The starting design was an antibody Fv modelled against a DUF5340 family protein from Anthocerotibacteraceae. All structures and outcomes here were computed, and none was confirmed by experiment.

Target sequence: MQHMPVPAPILYETLLALLEQQTMDRATREDPKSVSQVQEVIRTLRKALALQKQMEEHWTTQGFLIDHRWS

Starting design: VH: QVQLQQSGAEVKKPGESLKISCKGSGYDDDDLAFGWVRQMPGKGLEWMGIIDLLFNEIRYSPSFQGQVTISADKSISTAYMQWSSLKASDTAMYYCARAEPLGYTLSGNKFSIALEIWGQGTMVTVSS VL: DIQMTQSPSTLSASVGDRVTITCRASQSISYRLAWYQQKPGKAPKLLIYQASIRQSGVPSRFSGSESGTEFTLTISSLQPDDFATYYCQQAYSSPWTFGQGTKLEIK

Modelled complex:
């Protein structure tokens, strides 16, 4: 059985939740000029997760078992 | 230059179906979310729902759940709203707007920053 | 659902006046509030997001602030182009509800 280890989705969710609920809150209140940059980090992480999902679909067609680590 | 172009005005009879569209252009961005807003004649704005094209996730306002269908074709950057059977009370202006992508949290809460770019609106008139 | 209550419903003012429009949320929404301007026959236009951050291209006479669950849009010196209807929208949790609107009219 061929395994393909990838980050578990919960890891992305945890990073996104921190950025949206804590980093964005602090930036909005204390450094509003940086809000657009924080949003750009959020958008980049969302895109990374989407790309991982696309690669998981491809690897599944190639016979790999997707191994989400470490959930 | 970012733009949202909506399909033209519609005049329909009760019971007819309808599908309206909202096409985005000028963005080179995979992370698109389209919100839909209703404005009845002389009334305020009502949030109807959103589609997140990056994850193909749709969320409706409870007031509109089961009343309309939101969909999209990511390959042409186009979102749709569809009624299977129009009512006279569906007479309104319908706006689409580009939303910031929804947040992703463990608790299921989702955050939006704003509706930053709006389409010109599609007037839908439903009368006998 | 979070209710957004705007006041006043209608406001009459003269060019040059300082005007204030208020929006109250039925629960805490933190800074997650946007303000929109809508002129007759036109789509709404985003003015302010995150309670106080001006959208690009919005004149500096527009400002937003928050105190608890109360949010304020201020126009420091009213211009002829500013006569419109203004809406707030909470961006905290779905459904992202709008206030009922404030119509700003020329006196």
């Amino acid at each position: 059985m061929q395994h393909m280890p990838v980050p578990a989705p919960i890891l992305y969710e945890t990073l996104l939740a921190l950025l949206e609920q804590q980093t964005m809150d602090r930036a909005t209140r204390e450094d509003p000029k940086s809000v657009s940059q924080v949003q750009e980090v959020i958008r980049t992480l969302r895109k990374a997760l989407a790309l991982q999902k696309q690669m998981e679909e491809h690897w599944t067609t190639q016979g790999f078992l997707i191994d989400h680590r470490w959930s | 230059q970012v733009q949202l172009q909506q399909s033209g005005a519609e005049v329909k009879k009760p019971g007819e179906s309808l599908k309206i569209s909202c096409k985005g252009s000028g963005y080179d961005d995979d992370d698109l979310a389209f919100g839909w807003v209703r404005q009845m004649p002389g009334k305020g704005l009502e949030w109807m729902g959103i589609i997140d094209l990056l994850f193909n996730e749709i969320r409706y306002s409870p007031s509109f759940q089961g009343q309309v269908t939101i969909s999209a074709d990511k390959s042409i950057s186009t979102a749709y709203m569809q009624w299977s059977s129009l009512k006279a009370s569906d007479t309104a202006m319908y706006y689409c707007a580009r939303a910031e992508p929804l947040g992703y949290t463990l608790s299921g809460n989702k955050f939006s920053i704003a509706l930053e770019i709006w389409g010109q609106g599609t007037m839908v008139t439903v009368s006998s | 659902d979070i209710q957004m209550t705007q006041s006043p419903s209608t406001l009459s003012a003269s060019v040059g006046d300082r005007v204030t429009i208020t929006c109250r949320a039925s629960q805490s929404i933190s800074y997650r509030l946007a303000w929109y301007q809508q002129k007759p026959g036109k789509a709404p236009k985003l003015l302010i997001y995150q309670a106080s951050i001006r959208q690009s291209g919005v004149p500096s006479r527009f400002s937003g602030s928050e105190s608890g669950t109360e949010f304020t849009l201020t126009i420091s010196s009213l211009q002829p182009d500013d006569f419109a209807t203004y809406y707030c929208q909470q961006a905290y949790s779905s459904p992202w509800t709008f206030g009922q609107g404030t119509k700003l009219e020329i006196k």

Numbering runs sequentially along each chain. The Fv sat on a helical surface. Heavy-chain D31 and D52 formed salt bridges with target R46, and heavy-chain E100 with target R43. CDR-H2 covered the target from R46 to K53, CDR-H3 reached target E13, L16 and Q21, and the light chain lay along target E20 to V35.

The first mutant was heavy-chain F55L+P101I. F55, in CDR-H2, had rested against target R46, L49, A50 and K53, while P101, in CDR-H3, grazed target Q39. The predicted binding outlook was negative. No reliable pose emerged, and the two changes could not be separated.

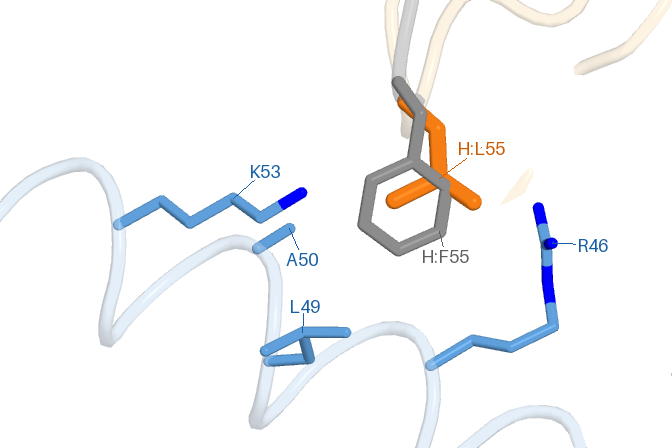
Heavy-chain F55L near target R46, L49, A50 and K53, with the old side chain gray, the new one orange and the target blue. In every panel, a dashed line is a polar contact in that particular model; only those that persist from model to model count as bonds in the text.

Heavy-chain E100D shortened the CDR-H3 acid that paired with target R43. With it, the modelled hold on the target stayed about level, and the start remained the running best. Aspartate kept the salt bridge, suggesting that either acid could reach the arginine.

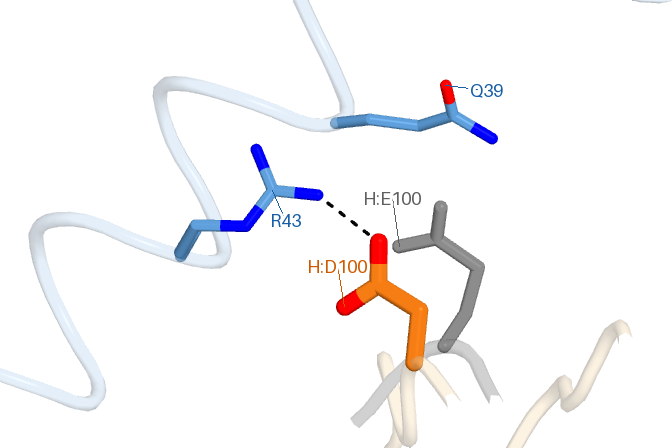
Heavy-chain E100D with target Q39 and R43.

Light-chain S30T added a methyl group to a CDR-L1 serine that hydrogen-bonded to target R29. This binder was predicted to grip worse. Its placement was uncertain, so the contacts gave no explanation.

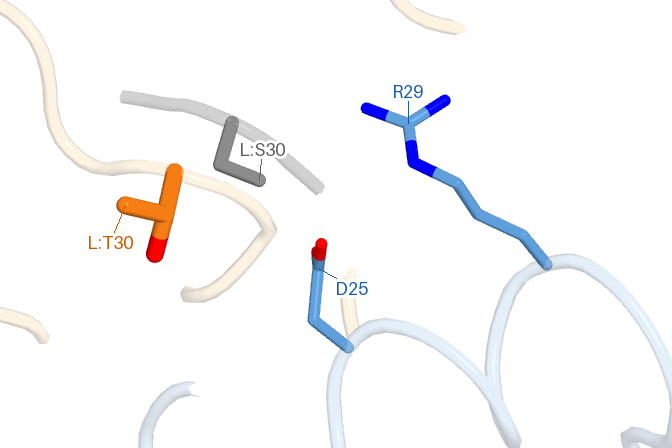
Light-chain S30T with target D25 and R29.

Heavy-chain P101S replaced the proline at the edge of target Q39. It was a computed loss for binding. There was no dependable pose to inspect, though a small polar residue may have supported the loop less well than a nonpolar one.

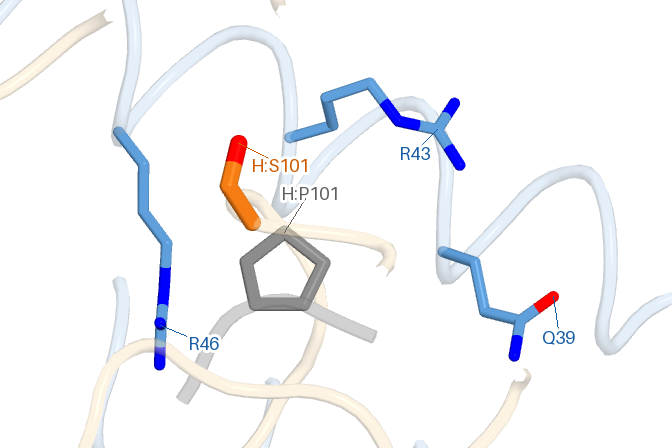
Heavy-chain P101S with target Q39, R43 and R46.

Next came heavy-chain I113E + light-chain I53Y. I113, in CDR-H3, had brushed target Q39, and I53, in CDR-L2, lay against target P32 and V35. Against the running best, the mutant lost heavily on predicted affinity. The complex was poorly defined. The new charge or the added bulk could have been responsible.

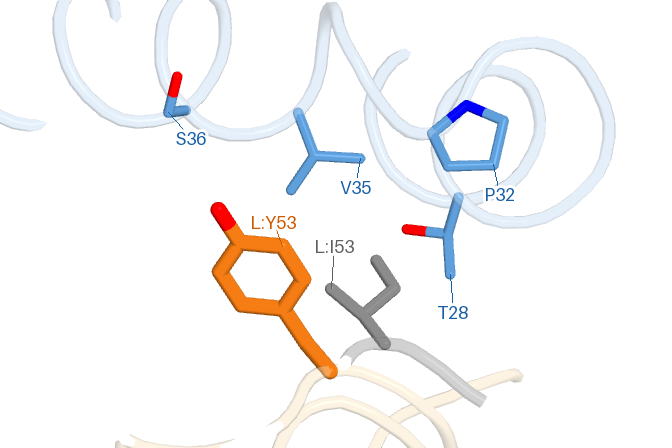
Light-chain I53Y with target T28, P32, V35 and S36.

Heavy-chain F55L was then tried alone, removing the ring that covered target R46, L49, A50 and K53. The modelled binding outlook was strongly negative. No trustworthy pose formed. Leucine is also hydrophobic, so the patch probably needed the broad, flat face of phenylalanine.

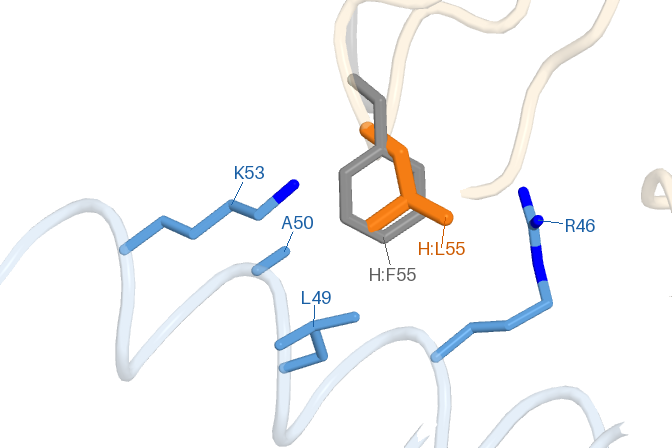
Heavy-chain F55L with target R46, L49, A50 and K53.

Heavy-chain G103Y + light-chain S30W enlarged a CDR-H3 glycine that skimmed target E20 and the serine bonded to target R29. With both present, the predicted hold loosened sharply. The binder had no settled position. Crowding by either ring was plausible but could not be checked.

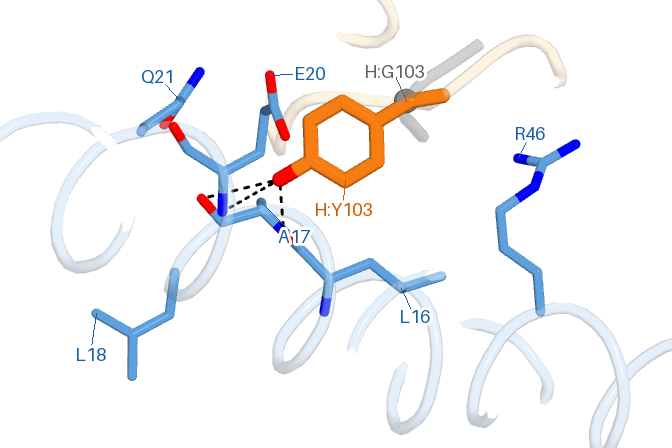
Heavy-chain G103Y with target L16, A17, L18, E20, Q21 and R46.

Light-chain Y31L replaced a CDR-L1 tyrosine that lay over target M24, D25 and T28 and hydrogen-bonded to the D25 backbone. This binder was predicted to grip better and became the running best. Leucine nestled against target D25, T28 and R29. Light-chain S30 switched its hydrogen bond from target R29 to D25, which also gained a salt bridge from light-chain R32 and a hydrogen bond from light-chain Q50. The smaller side chain probably let these polar neighbours close around the aspartate.

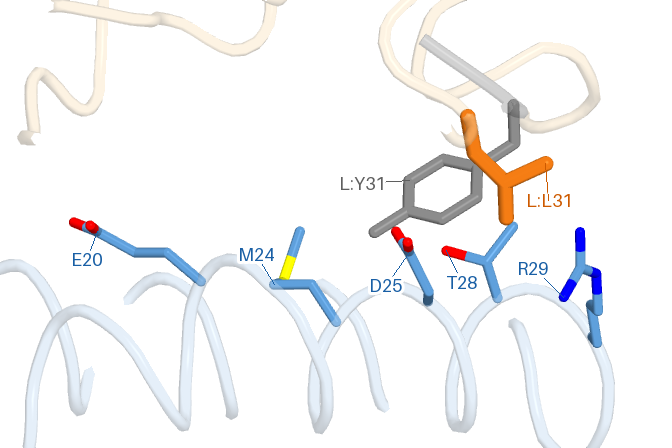
Light-chain Y31L with target E20, M24, D25, T28 and R29.

Heavy-chain F111Y + light-chain L31Y followed. F111, in CDR-H3, now leaned on target E20, and L31 on target D25, T28 and R29. The pair was a predicted loss for binding. Y111 added a hydrogen bond to target E20, but Y31 resumed its former contacts, and the new polar network around target D25 disappeared. That reversal was the likely cause, although F111Y was not tested alone.

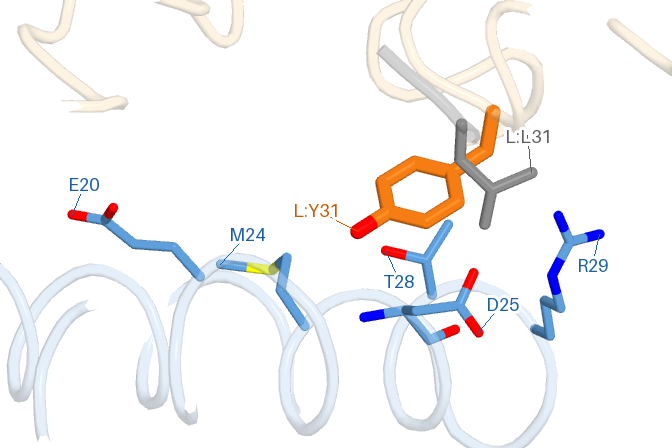
Light-chain L31Y with target E20, M24, D25, T28 and R29.

In heavy-chain T105I + light-chain R32S, the CDR-H3 threonine had only grazed target Q21, whereas the CDR-L1 arginine bonded to the target E20 backbone and paired with D25. The mutant roughly tied the running best on computed affinity and was not kept. Neither new residue made a lasting target contact, while heavy-chain L106 settled against target E13. The arginine's bonds may have been worth little, or the other change may have offset their loss.

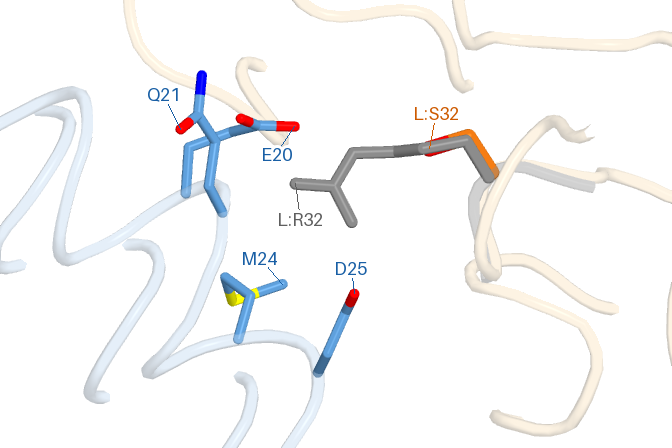
Light-chain R32S with target E20, Q21, M24 and D25.

Heavy-chain T105S+L106E altered adjacent CDR-H3 residues that lightly touched target Q21 and A17, respectively. The predicted binding outlook was positive, and this became the running best. S105 brushed target E13. E106 formed a salt bridge with target K53 and a backbone hydrogen bond to E13, despite lying near that residue's like charge. Heavy-chain G103 gained a backbone hydrogen bond to target R46, and heavy-chain Y104 met target L49. Better seating of the loop probably outweighed the repulsion, though neither change could be credited alone.

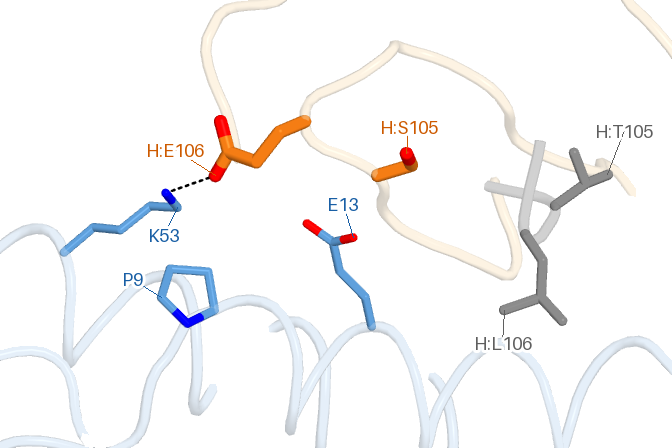
Heavy-chain T105S+L106E with target P9, E13 and K53, the old binder laid onto the new pose.

Heavy-chain D31E lengthened a CDR-H1 acid that paired with target R46 and touched K47. The expected hold was about unchanged, and D31 stayed. Glutamate lay against target R43 without the old salt bridge. That bridge may have been dispensable because heavy-chain D52 could also serve target R46.

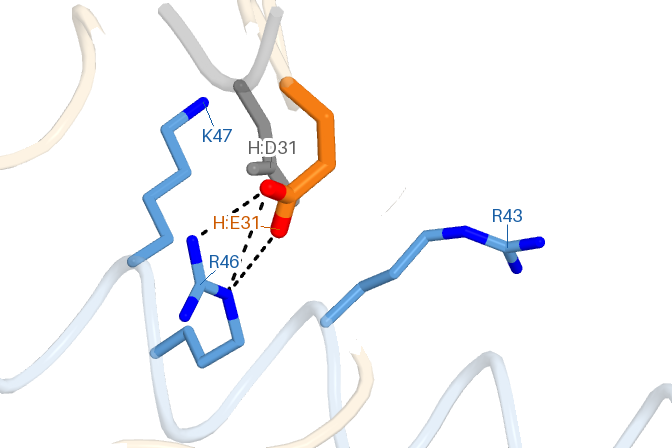
Heavy-chain D31E with target R43, R46 and K47.

Heavy-chain E100W+P101I replaced the glutamate that lay against and salt-bridged target R43, along with the proline now resting on target R46. This binder was predicted to grip better and took over as the running best. W100 covered target R43, and I101 kept the R46 contact. Heavy-chain D29 gained a salt bridge to target K47, heavy-chain L54 reached the same lysine, and heavy-chain S112 met target E20, while light-chain S30 lost its bond to target D25. Arginine offers a flat charged group and a hydrocarbon stem, so an aromatic ring may have suited it better than an acid. The share owed to each change was unresolved.

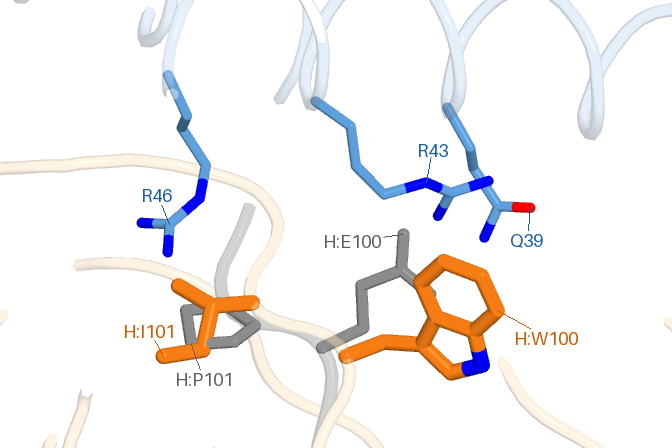
Heavy-chain E100W+P101I with target Q39, R43 and R46.

Heavy-chain L102V+F111W changed a CDR-H3 leucine seated against target Q39 and I42 and the phenylalanine now just grazing target E20. The pair was a modelled loss for binding. V102 only skimmed target R46, and W111 made no closer contact than phenylalanine had. Light-chain S30 regained target D25, but heavy-chain D29 lost target K47. Valine was probably too short to reach I42, though the tryptophan may also have contributed.

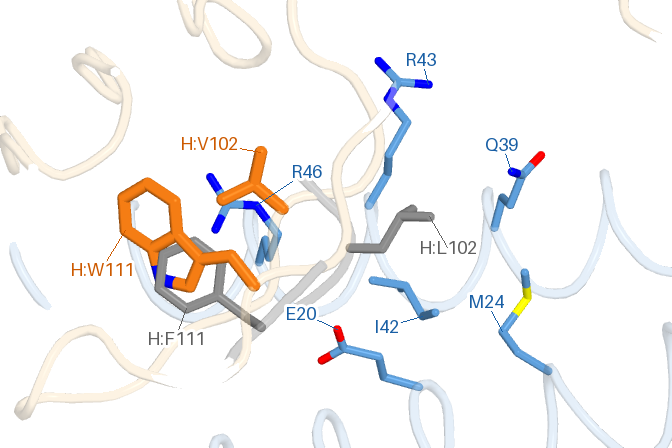
Heavy-chain L102V+F111W with target E20, M24, Q39, I42, R43 and R46.

Heavy-chain W100E+F111Y removed the ring over target R43 and added a hydroxyl to the phenylalanine beside target E20. Against the running best, it lost on predicted affinity. E100 restored the R43 salt bridge, Y111 stayed peripheral, and light-chain S30 bonded to target D25 again. However, heavy-chain D29, D31 and L102 lost their contacts with target K47, R46 and I42, respectively. This suggested that tryptophan helped position its neighbours, with F111Y again a possible contributor.

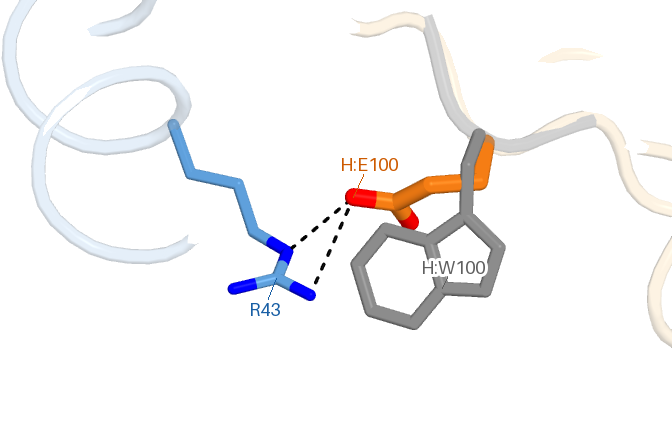
Heavy-chain W100E with target R43.

Heavy-chain F55E + light-chain S30N replaced the ring over target R46, L49, A50 and K53 and a serine by then only brushing target D25. The computed binding outlook was strongly negative. E55 paired with target R46 but left the rest of the patch, and N30 found no stable contact. Heavy-chain I113 gained target Q39, while heavy-chain L102, G103 and Y104 lost contacts with target Q39, R46 and E13, respectively. Given the result for F55L alone, losing the ring was probably the main cost.

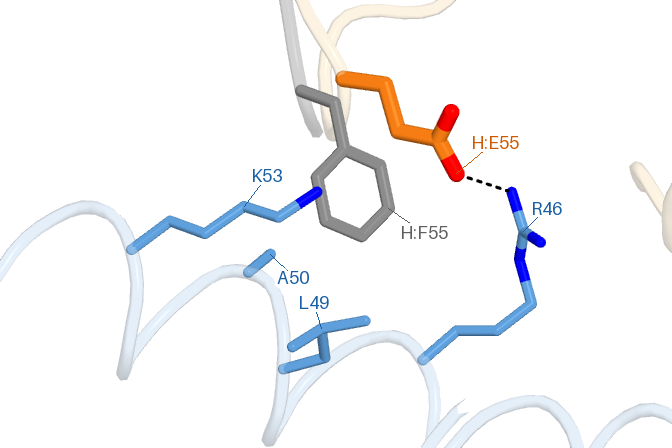
Heavy-chain F55E with target R46, L49, A50 and K53.

The best design overall carried light-chain Y31L and heavy-chain E100W+P101I+T105S+L106E. It was predicted to bind far better than the start, with moderate confidence in its interface.

Final design: VH: QVQLQQSGAEVKKPGESLKISCKGSGYDDDDLAFGWVRQMPGKGLEWMGIIDLLFNEIRYSPSFQGQVTISADKSISTAYMQWSSLKASDTAMYYCARAWILGYSESGNKFSIALEIWGQGTMVTVSS VL: DIQMTQSPSTLSASVGDRVTITCRASQSISLRLAWYQQKPGKAPKLLIYQASIRQSGVPSRFSGSESGTEFTLTISSLQPDDFATYYCQQAYSSPWTFGQGTKLEIK

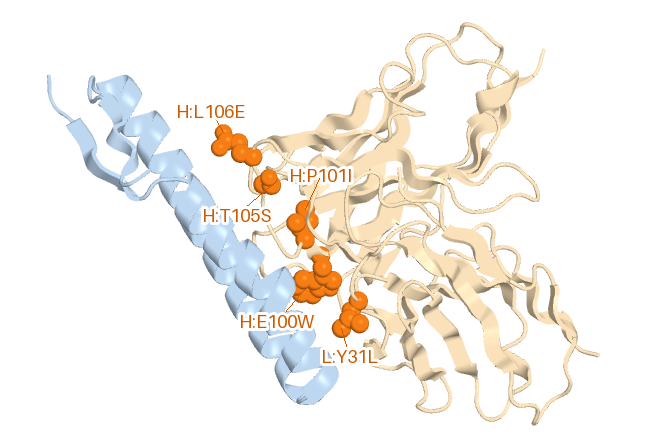
The whole final complex, with the target pale blue, the binder pale orange and side chains that differ from the start as orange spheres.

The predictions favored nonpolar cover on the target's basic helix: heavy-chain F55 across target R46, L49, A50 and K53, heavy-chain W100 and I101 on target R43 and R46, and heavy-chain L102 reaching target I42. Acids surrounded this core, with heavy-chain D29 at target K47, heavy-chain D31 and D52 at target R46, and heavy-chain E106, introduced with S105, at target K53. On the light chain, they favored leucine over tyrosine at 31, apparently leaving target D25 open to polar partners.

The clearest thing to avoid was losing the ring at heavy-chain 55. Threonine at light-chain 30 and serine at heavy-chain 101 were also disfavored. So were bulky aromatics at heavy-chain 103 or light-chain 30 and 53, and an acid at heavy-chain 113, though these were tested only in pairs. Mutants that traded an aromatic contact for a salt bridge were predicted to bind worse, even on this positively charged surface.